The site on ClpS, a Clp protease adaptor from the Bacteroidota/Chlorobiota group, poses a mixed chemical problem. A loop rich in acidic and polar residues lies beside helices that carry aromatic and aliphatic side chains. A binder has to cover the nonpolar surface without stripping the neighbouring polar groups of water and leaving them unpaired.

The target sequence is: MTQANKPASTEETLELEDVETSASEPWRVILYNDEDHTFEEVIAQLIKAIQCTREKASQLTFEVHHHGSAVVYEGEFDKALRVKAILEEIDLITEIKG

The starting binder is a 123-residue nanobody: EVQLVESGGGLVQPGGSLRLSCAASGFTFGLGTFIGWVRRAPGKGEELVAYFFGADGFTWYADSVKGRFTISADISKNTAYLQMNSLRVEDTAVYYCARAEDVTLGSLTFGYWGQGTLVTVSS

A model of the two together, with the target as the first chain:
């Protein structure tokens, strides 16, 4: 009796999982606007927190001013915690989302 | 004493150009300085047209003038400029140079104003 070629098995059962939640979408630190901080204070604190250029910090600060909020960091959770903590040293309003 | 003195207004035909100047005294343009141009057309309220922040300058423009107007500064002359190109009849207004007094992440308030310069766009 000749053995027929067996087609590749369908692995659909478990492989339809969406491991593509790539999911580990990076942790985001969101900065919100407020009435208590000057632009220079926010720019300086952003440079301290995320070690970006002044140009980038200004861009983010203006985004917060005009849109109410901005994502100021995306990445690893440990760094997101440090960024949030540094921003909150001067009582900026922040949130981490994952 | 903080003073702002505008110049360069006048009568111009539609499609023309003008350059407004704002000479400042009593303070030096610096990294923390917000300078803006605000206009008031007859029968209308104030409209913030453009501003810049700092000597090396982030700039912002109202949608009504974006692509036509350019704000700039010359630190050595302590003077801000508004280059107005492709002028339209609706750009007719008194133009004021203003410095922000209280700028926060959530608000922008101008506390120092010049006397204004009239721009009339008409055939």

Residues are numbered sequentially along each chain, not by an antibody scheme. All structures are computational predictions, and all outcomes are calculated from their interfaces rather than measured.

In the starting model, the binder's CDR3 lies along the target loop from N33 to H37, while aromatic residues of CDR1 and CDR2 meet the helical face around target F39, F62 and H66. Each step makes one substitution in the baseline, the best design up to that point.

## Step 1: G106I

G106I, in CDR3, is predicted to be deleterious, and glycine stays. Its backbone hydrogen-bonds to the backbone of target D34, whereas the isoleucine variant cannot be placed reliably on the target. A branched, purely nonpolar side chain may be a poor match for this acidic loop.

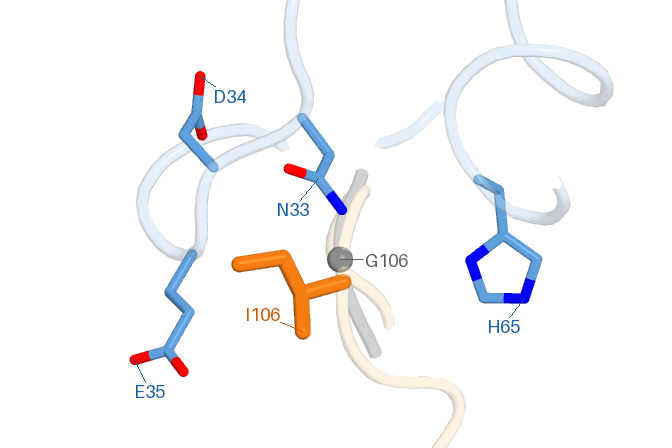
G106I is shown with the old side chain in gray, the new one in orange and target N33, D34, E35 and H65 in blue. Only one of the repeated predictions is pictured each time, with dashes for its possible hydrogen bonds; the discussion ignores those that don't recur across predictions.

## Step 2: L105N

With L105N in CDR3, the nanobody is predicted to bind far more weakly, so the baseline stands. Leucine rests against target N33, D34, V42 and V64, while its backbone hydrogen-bonds to the H37 backbone and to H65. The variant yields no dependable model of the complex. Asparagine is close to leucine in size, which suggests that the trouble is putting a polar amide beside the target's valines.

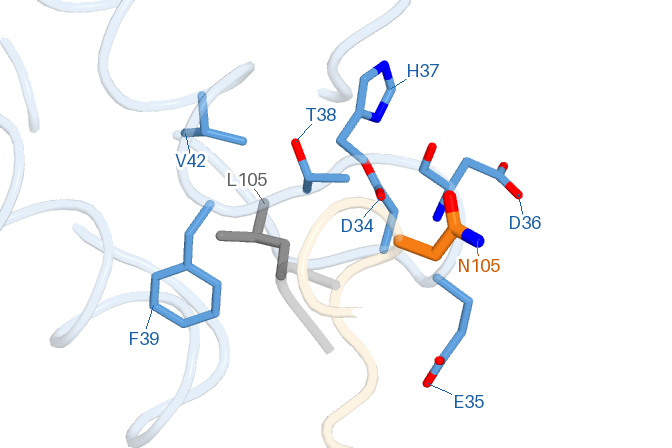
The L105N variant is laid onto the earlier pose, beside target D34 to F39 and V42.

## Step 3: T104D

The CDR3 substitution T104D is predicted to weaken binding and is dropped. Threonine lies against target E35 and H37, but with aspartate the binding arrangement is uncertain. Charge repulsion is a plausible cause, since the new carboxylate would sit near target D34, E35 and D36.

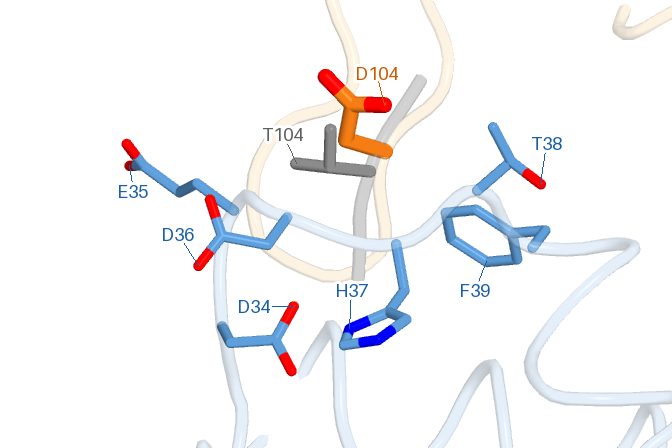
T104D appears alongside target residues D34 to F39.

## Step 4: L108S

L108S, further along CDR3, is predicted to be neutral. Leucine and serine both only graze target H65, so the change in size and polarity probably has little interface to act on. The baseline keeps leucine.

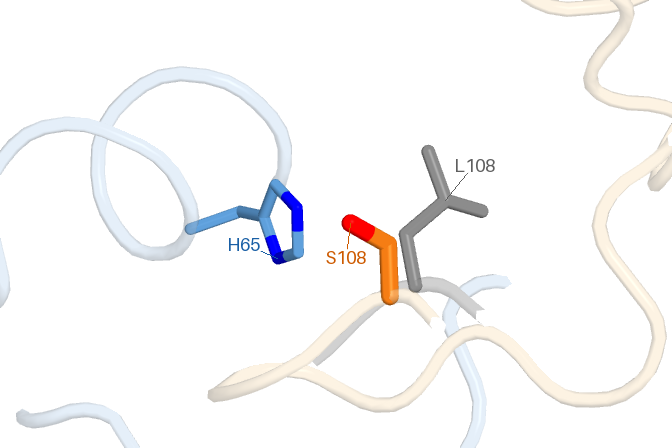
L108S is shown next to target H65.

## Step 5: F53R

In CDR2, F53R is predicted to be deleterious and is not retained. The phenylalanine ring sits among target F39, E40, I43 and F62, and no reliable placement emerges once it is replaced. Arginine could in principle pair with E40, but this mostly hydrophobic patch appears to suit a ring better than a charged group that is costly to remove from water.

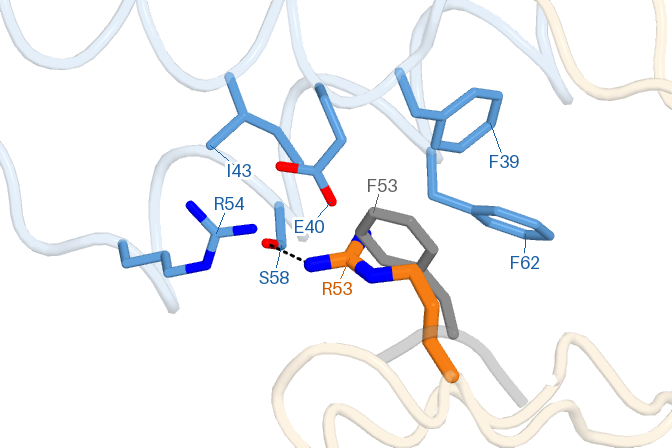
F53R is shown with target F39, E40, I43, R54, S58 and F62.

## Step 6: F58W

Predicted binding is essentially unchanged by F58W in CDR2. Tryptophan preserves phenylalanine's contact with target F62 and also reaches Q59. Touching more of the target brings no evident benefit here, and phenylalanine remains in the baseline.

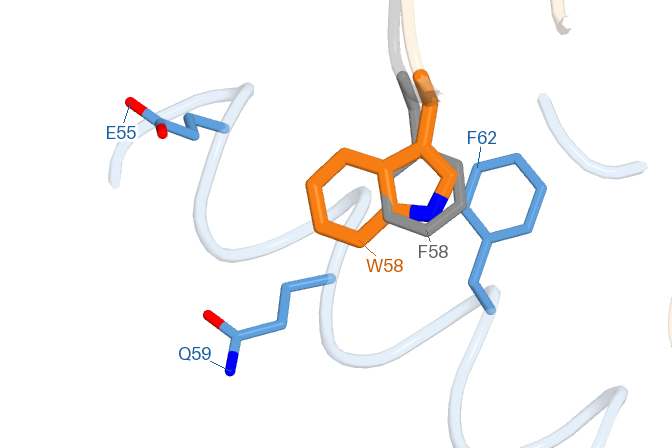
F58W appears with target E55, Q59 and F62.

## Step 7: D56E

D56E, also in CDR2, is predicted to be neutral, and aspartate stays. Neither residue makes a consistent contact with the target in these models, which may be why lengthening the acidic side chain matters little.

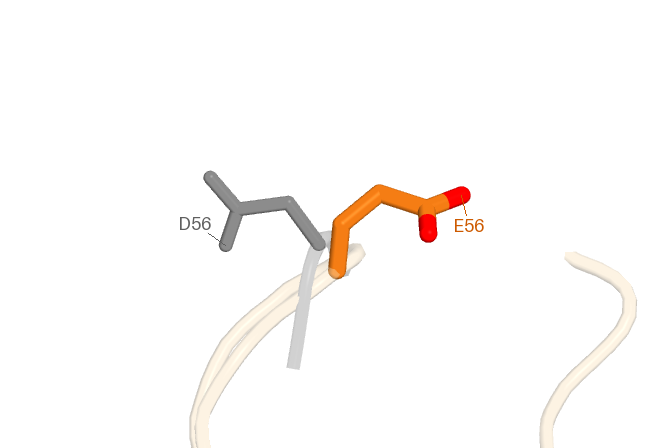
D56E is shown with the old binder laid onto the new pose and no target residue near enough to draw.

## Step 8: L105R

The L105R variant is predicted to bind more weakly and is set aside. Where leucine meets target V42 and V64 and its backbone bonds to H37 and H65, arginine leaves the complex poorly defined. A positive charge might seem attractive so near target D34. Together with L105N, however, this result suggests that the nonpolar neighbours decide what fits at this position.

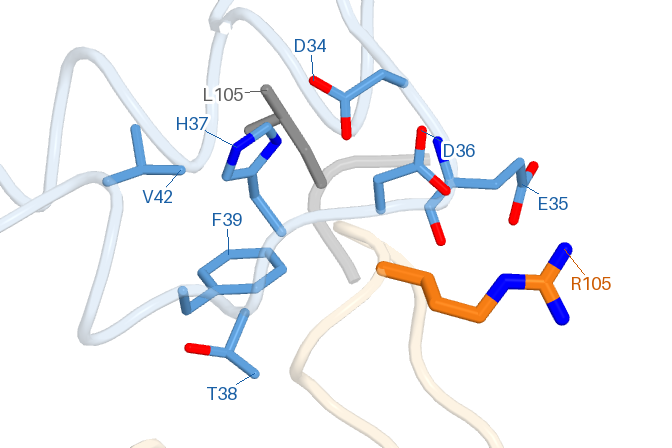
The L105R variant is superimposed on the earlier pose, with target D34 to F39 and V42.

## Step 9: G106K

G106K is predicted to be beneficial and enters the baseline. Lysine keeps glycine's main-chain hydrogen bond with target D34 and adds packing against N33, D34 and E35.

The position can evidently take a side chain, so the G106I result is unlikely to reflect a strict need for glycine. Lysine is unbranched, flexible and positively charged, which probably lets it lie along the acidic loop in a way that isoleucine cannot.

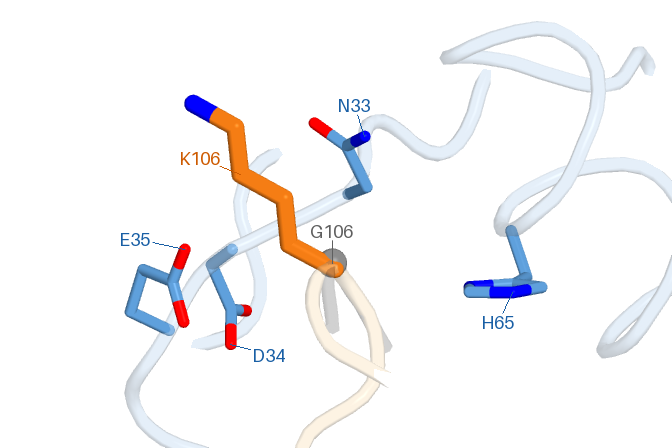
G106K is shown beside target N33, D34, E35 and H65.

## Step 10: F58L

With F58L, the binder is predicted to bind more tightly, and leucine is carried forward alongside K106. Phenylalanine touches only target F62, while leucine also meets R54, E55 and S58.

The neighbours adjust too. Binder F53 gains contact with target F39, binder W60 reaches target F62, and the backbone of binder T59 hydrogen-bonds to target Q59. In exchange, binder F34 leaves target F62 and binder D56 loses a hydrogen bond to target S58. The smaller residue may let CDR2 settle differently against the helix, so the benefit cannot be assigned to any one contact.

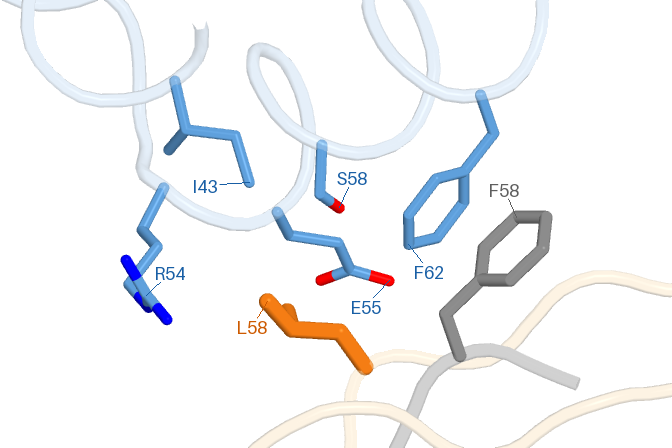
F58L appears with target I43, R54, E55, S58 and F62.

## Step 11: D56E

On the current baseline, D56E is predicted to be deleterious, so aspartate is kept. By now aspartate both lies against target R54 and forms a salt bridge with it. Glutamate retains the bridge and hydrogen-bonds to target S58, but gives up the packing.

Although CDR3 gains some contacts, binder F53, L58 and T59 lose theirs with target E40, R54 and Q59, respectively. The extra methylene may push CDR2 out of position. The contrast with step 7 suggests that side-chain length starts to matter once this residue engages the target.

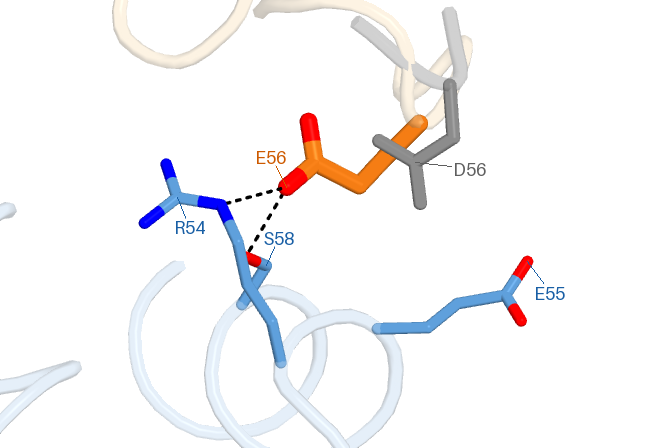
D56E is shown with the old binder laid onto the new pose, near target R54, E55 and S58.

## Step 12: T104I

Weaker binding is predicted for T104I, and threonine stays. In this baseline, threonine touches target E35 and hydrogen-bonds to it, while isoleucine keeps only the touch. Binder V103 trades packing against target F39 for a backbone hydrogen bond, and binder L58 and T59 lose their contacts with target F62 and Q59, respectively. Read with T104D, this points to a preference for a small, uncharged hydrogen-bond donor.

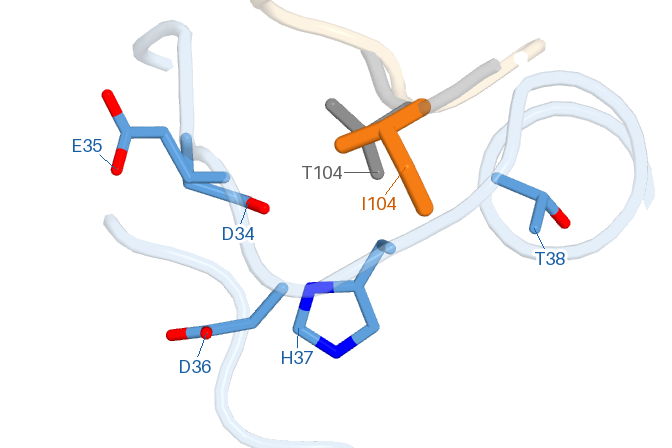
T104I is shown alongside target D34 to T38.

## Step 13: L105F

L105F is predicted to tighten binding and joins K106 and L58 in the baseline. Phenylalanine preserves the backbone hydrogen bonds to target H37 and H65 and the packing against N33, V42 and V64. It also reaches target L31, D34, H37, T61 and L92.

The larger ring probably fills a hydrophobic recess more completely while leaving the main chain paired at its polar rim. That reading also fits the predicted losses with asparagine and arginine.

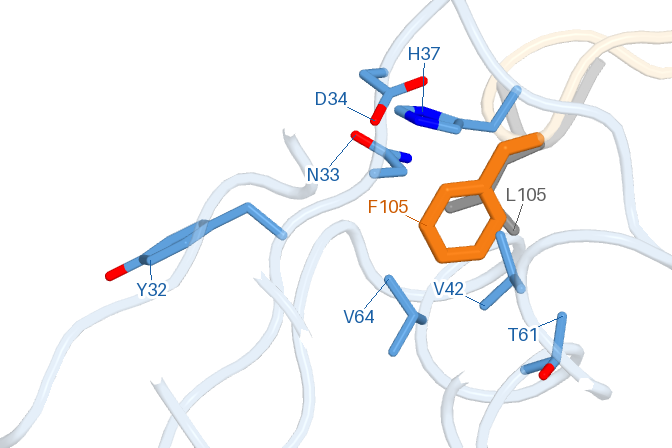
L105F appears among target Y32, N33, D34, H37, V42, T61 and V64.

## Step 14: D56Y

D56Y is predicted to be strongly deleterious and is discarded. Aspartate rests against target R54 in a salt bridge, whereas the tyrosine variant has no trustworthy bound arrangement. Losing the charge while adding bulk may explain why the penalty exceeds that of glutamate, which keeps the bridge.

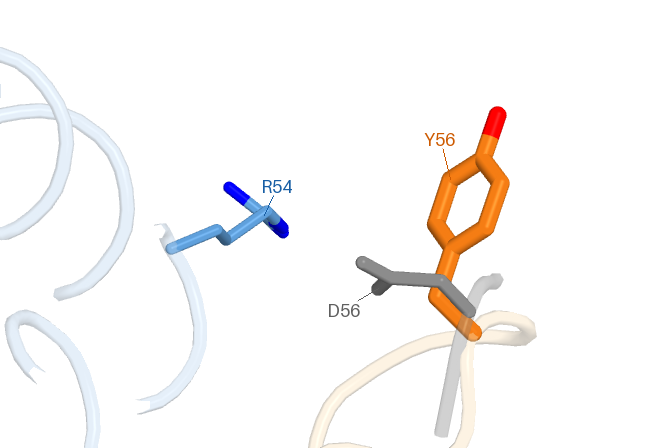
The D56Y variant is laid onto the earlier pose, beside target R54.

## Step 15: K106G

The reversion K106G is predicted to bind more weakly, so lysine remains. Glycine still makes the backbone hydrogen bond with target D34, but lacks lysine's packing along N33 to E35 and its backbone bond to H65. Binder F105 also loses contact with target D34, and binder S107 its hydrogen bond to target E35. This supports step 9 and suggests that lysine helps seat the surrounding loop.

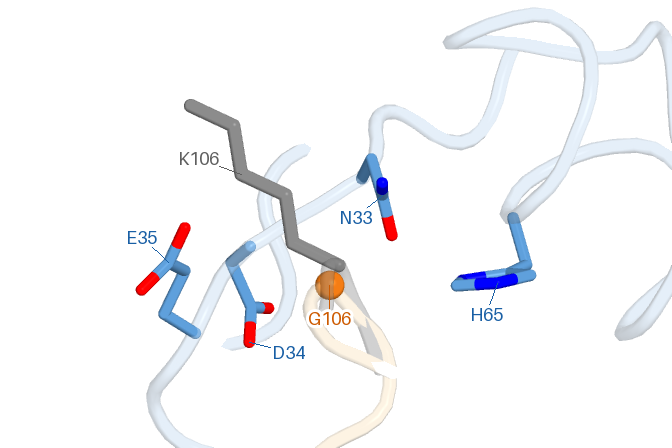
K106G is shown with target N33, D34, E35 and H65.

## Step 16: L31P

For L31P in the binder's CDR1, binding is predicted to be much weaker, and the baseline is unchanged. Leucine has no persistent target contact, proline only brushes target E40, and binder L58 loses its contact with target F62. These small differences do not explain so large an effect. Proline restricts the backbone and removes an amide hydrogen, so it may disturb the shape of CDR1.

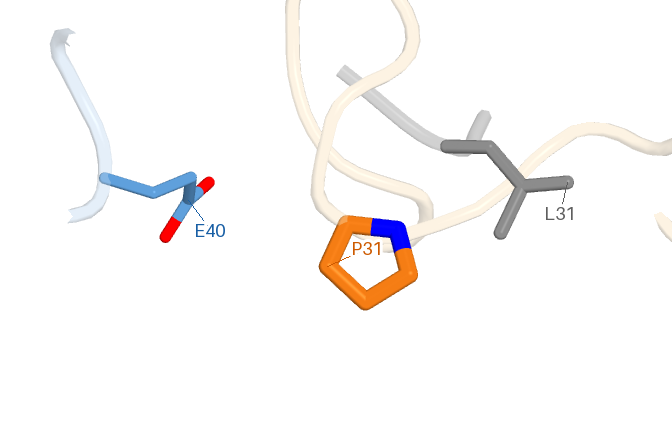
Binder substitution L31P appears near target E40.

## Step 17: L58Y

L58Y is predicted to be beneficial and is adopted. Leucine contacts target R54, S58 and F62, while tyrosine contacts only F62. Elsewhere, binder F34 regains target F62, binder D56 hydrogen-bonds to target S58, and binder T104 bonds to the backbone of target D34. Binder F53, T59 and W60 lose their contacts with target I43, Q59 and F62, respectively.

Tyrosine's own contacts do not explain the gain, since the original phenylalanine also touches F62 and no hydrogen bond appears for the added hydroxyl. The benefit may come from the rearrangement around it.

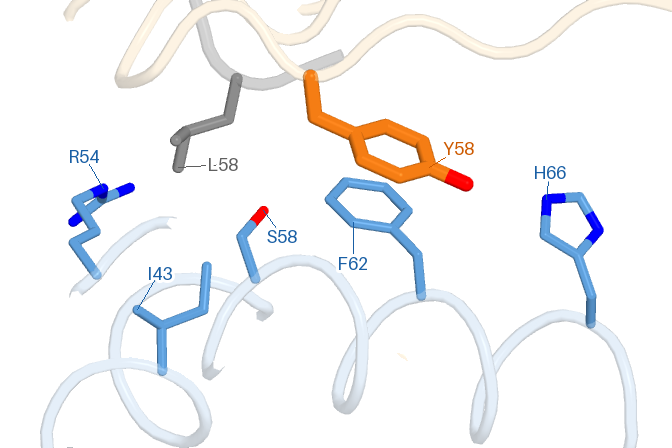
L58Y is shown with target I43, R54, S58, F62 and H66.

## The resulting design

The best design overall carries L58Y, L105F and G106K from the steps above, making it F58Y, L105F and G106K relative to the start. It is predicted to bind far more tightly than the starting nanobody, and its interface is modelled with confidence.

Its sequence is: EVQLVESGGGLVQPGGSLRLSCAASGFTFGLGTFIGWVRRAPGKGEELVAYFFGADGYTWYADSVKGRFTISADISKNTAYLQMNSLRVEDTAVYYCARAEDVTFKSLTFGYWGQGTLVTVSS

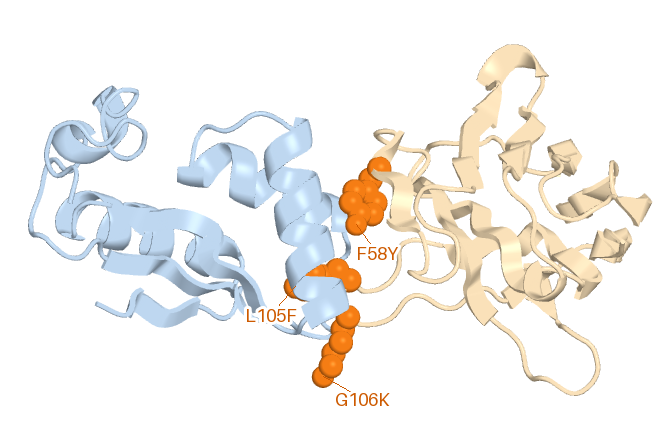
The final complex shows the target in pale blue and the binder in pale orange, with the side chains changed by F58Y, L105F and G106K as orange spheres.

## What this target wants

At the acidic loop, the predictions favor a large hydrophobic side chain flanked by polar ones. Binder position 105 does best with phenylalanine among the residues tried, reaching target V42 and V64 while its backbone bonds to H37 and H65. Position 106 favors lysine, which forms a salt bridge with target E35 in the final model. Position 104 favors threonine, probably for its small size and hydroxyl group.

On the helical face, the predictions favor keeping binder F53 against target F39 and F62, and binder D56 paired with target R54. Position 58 accepts several aromatic or aliphatic residues beside target F62, with tyrosine preferred in the final context. Binder F34, Y51 and W60 cover target F39, F62 and H66 between them, and binder D102 bonds to the backbone of target F39 and E40, although no substitution tests these positions.

The predictions argue against asparagine or arginine at binder position 105, arginine at 53, aspartate or isoleucine at 104, and isoleucine or glycine at 106. They also disfavor a longer or bulkier residue at 56 once its salt bridge is formed, and proline at 31, even though that position hardly meets the target.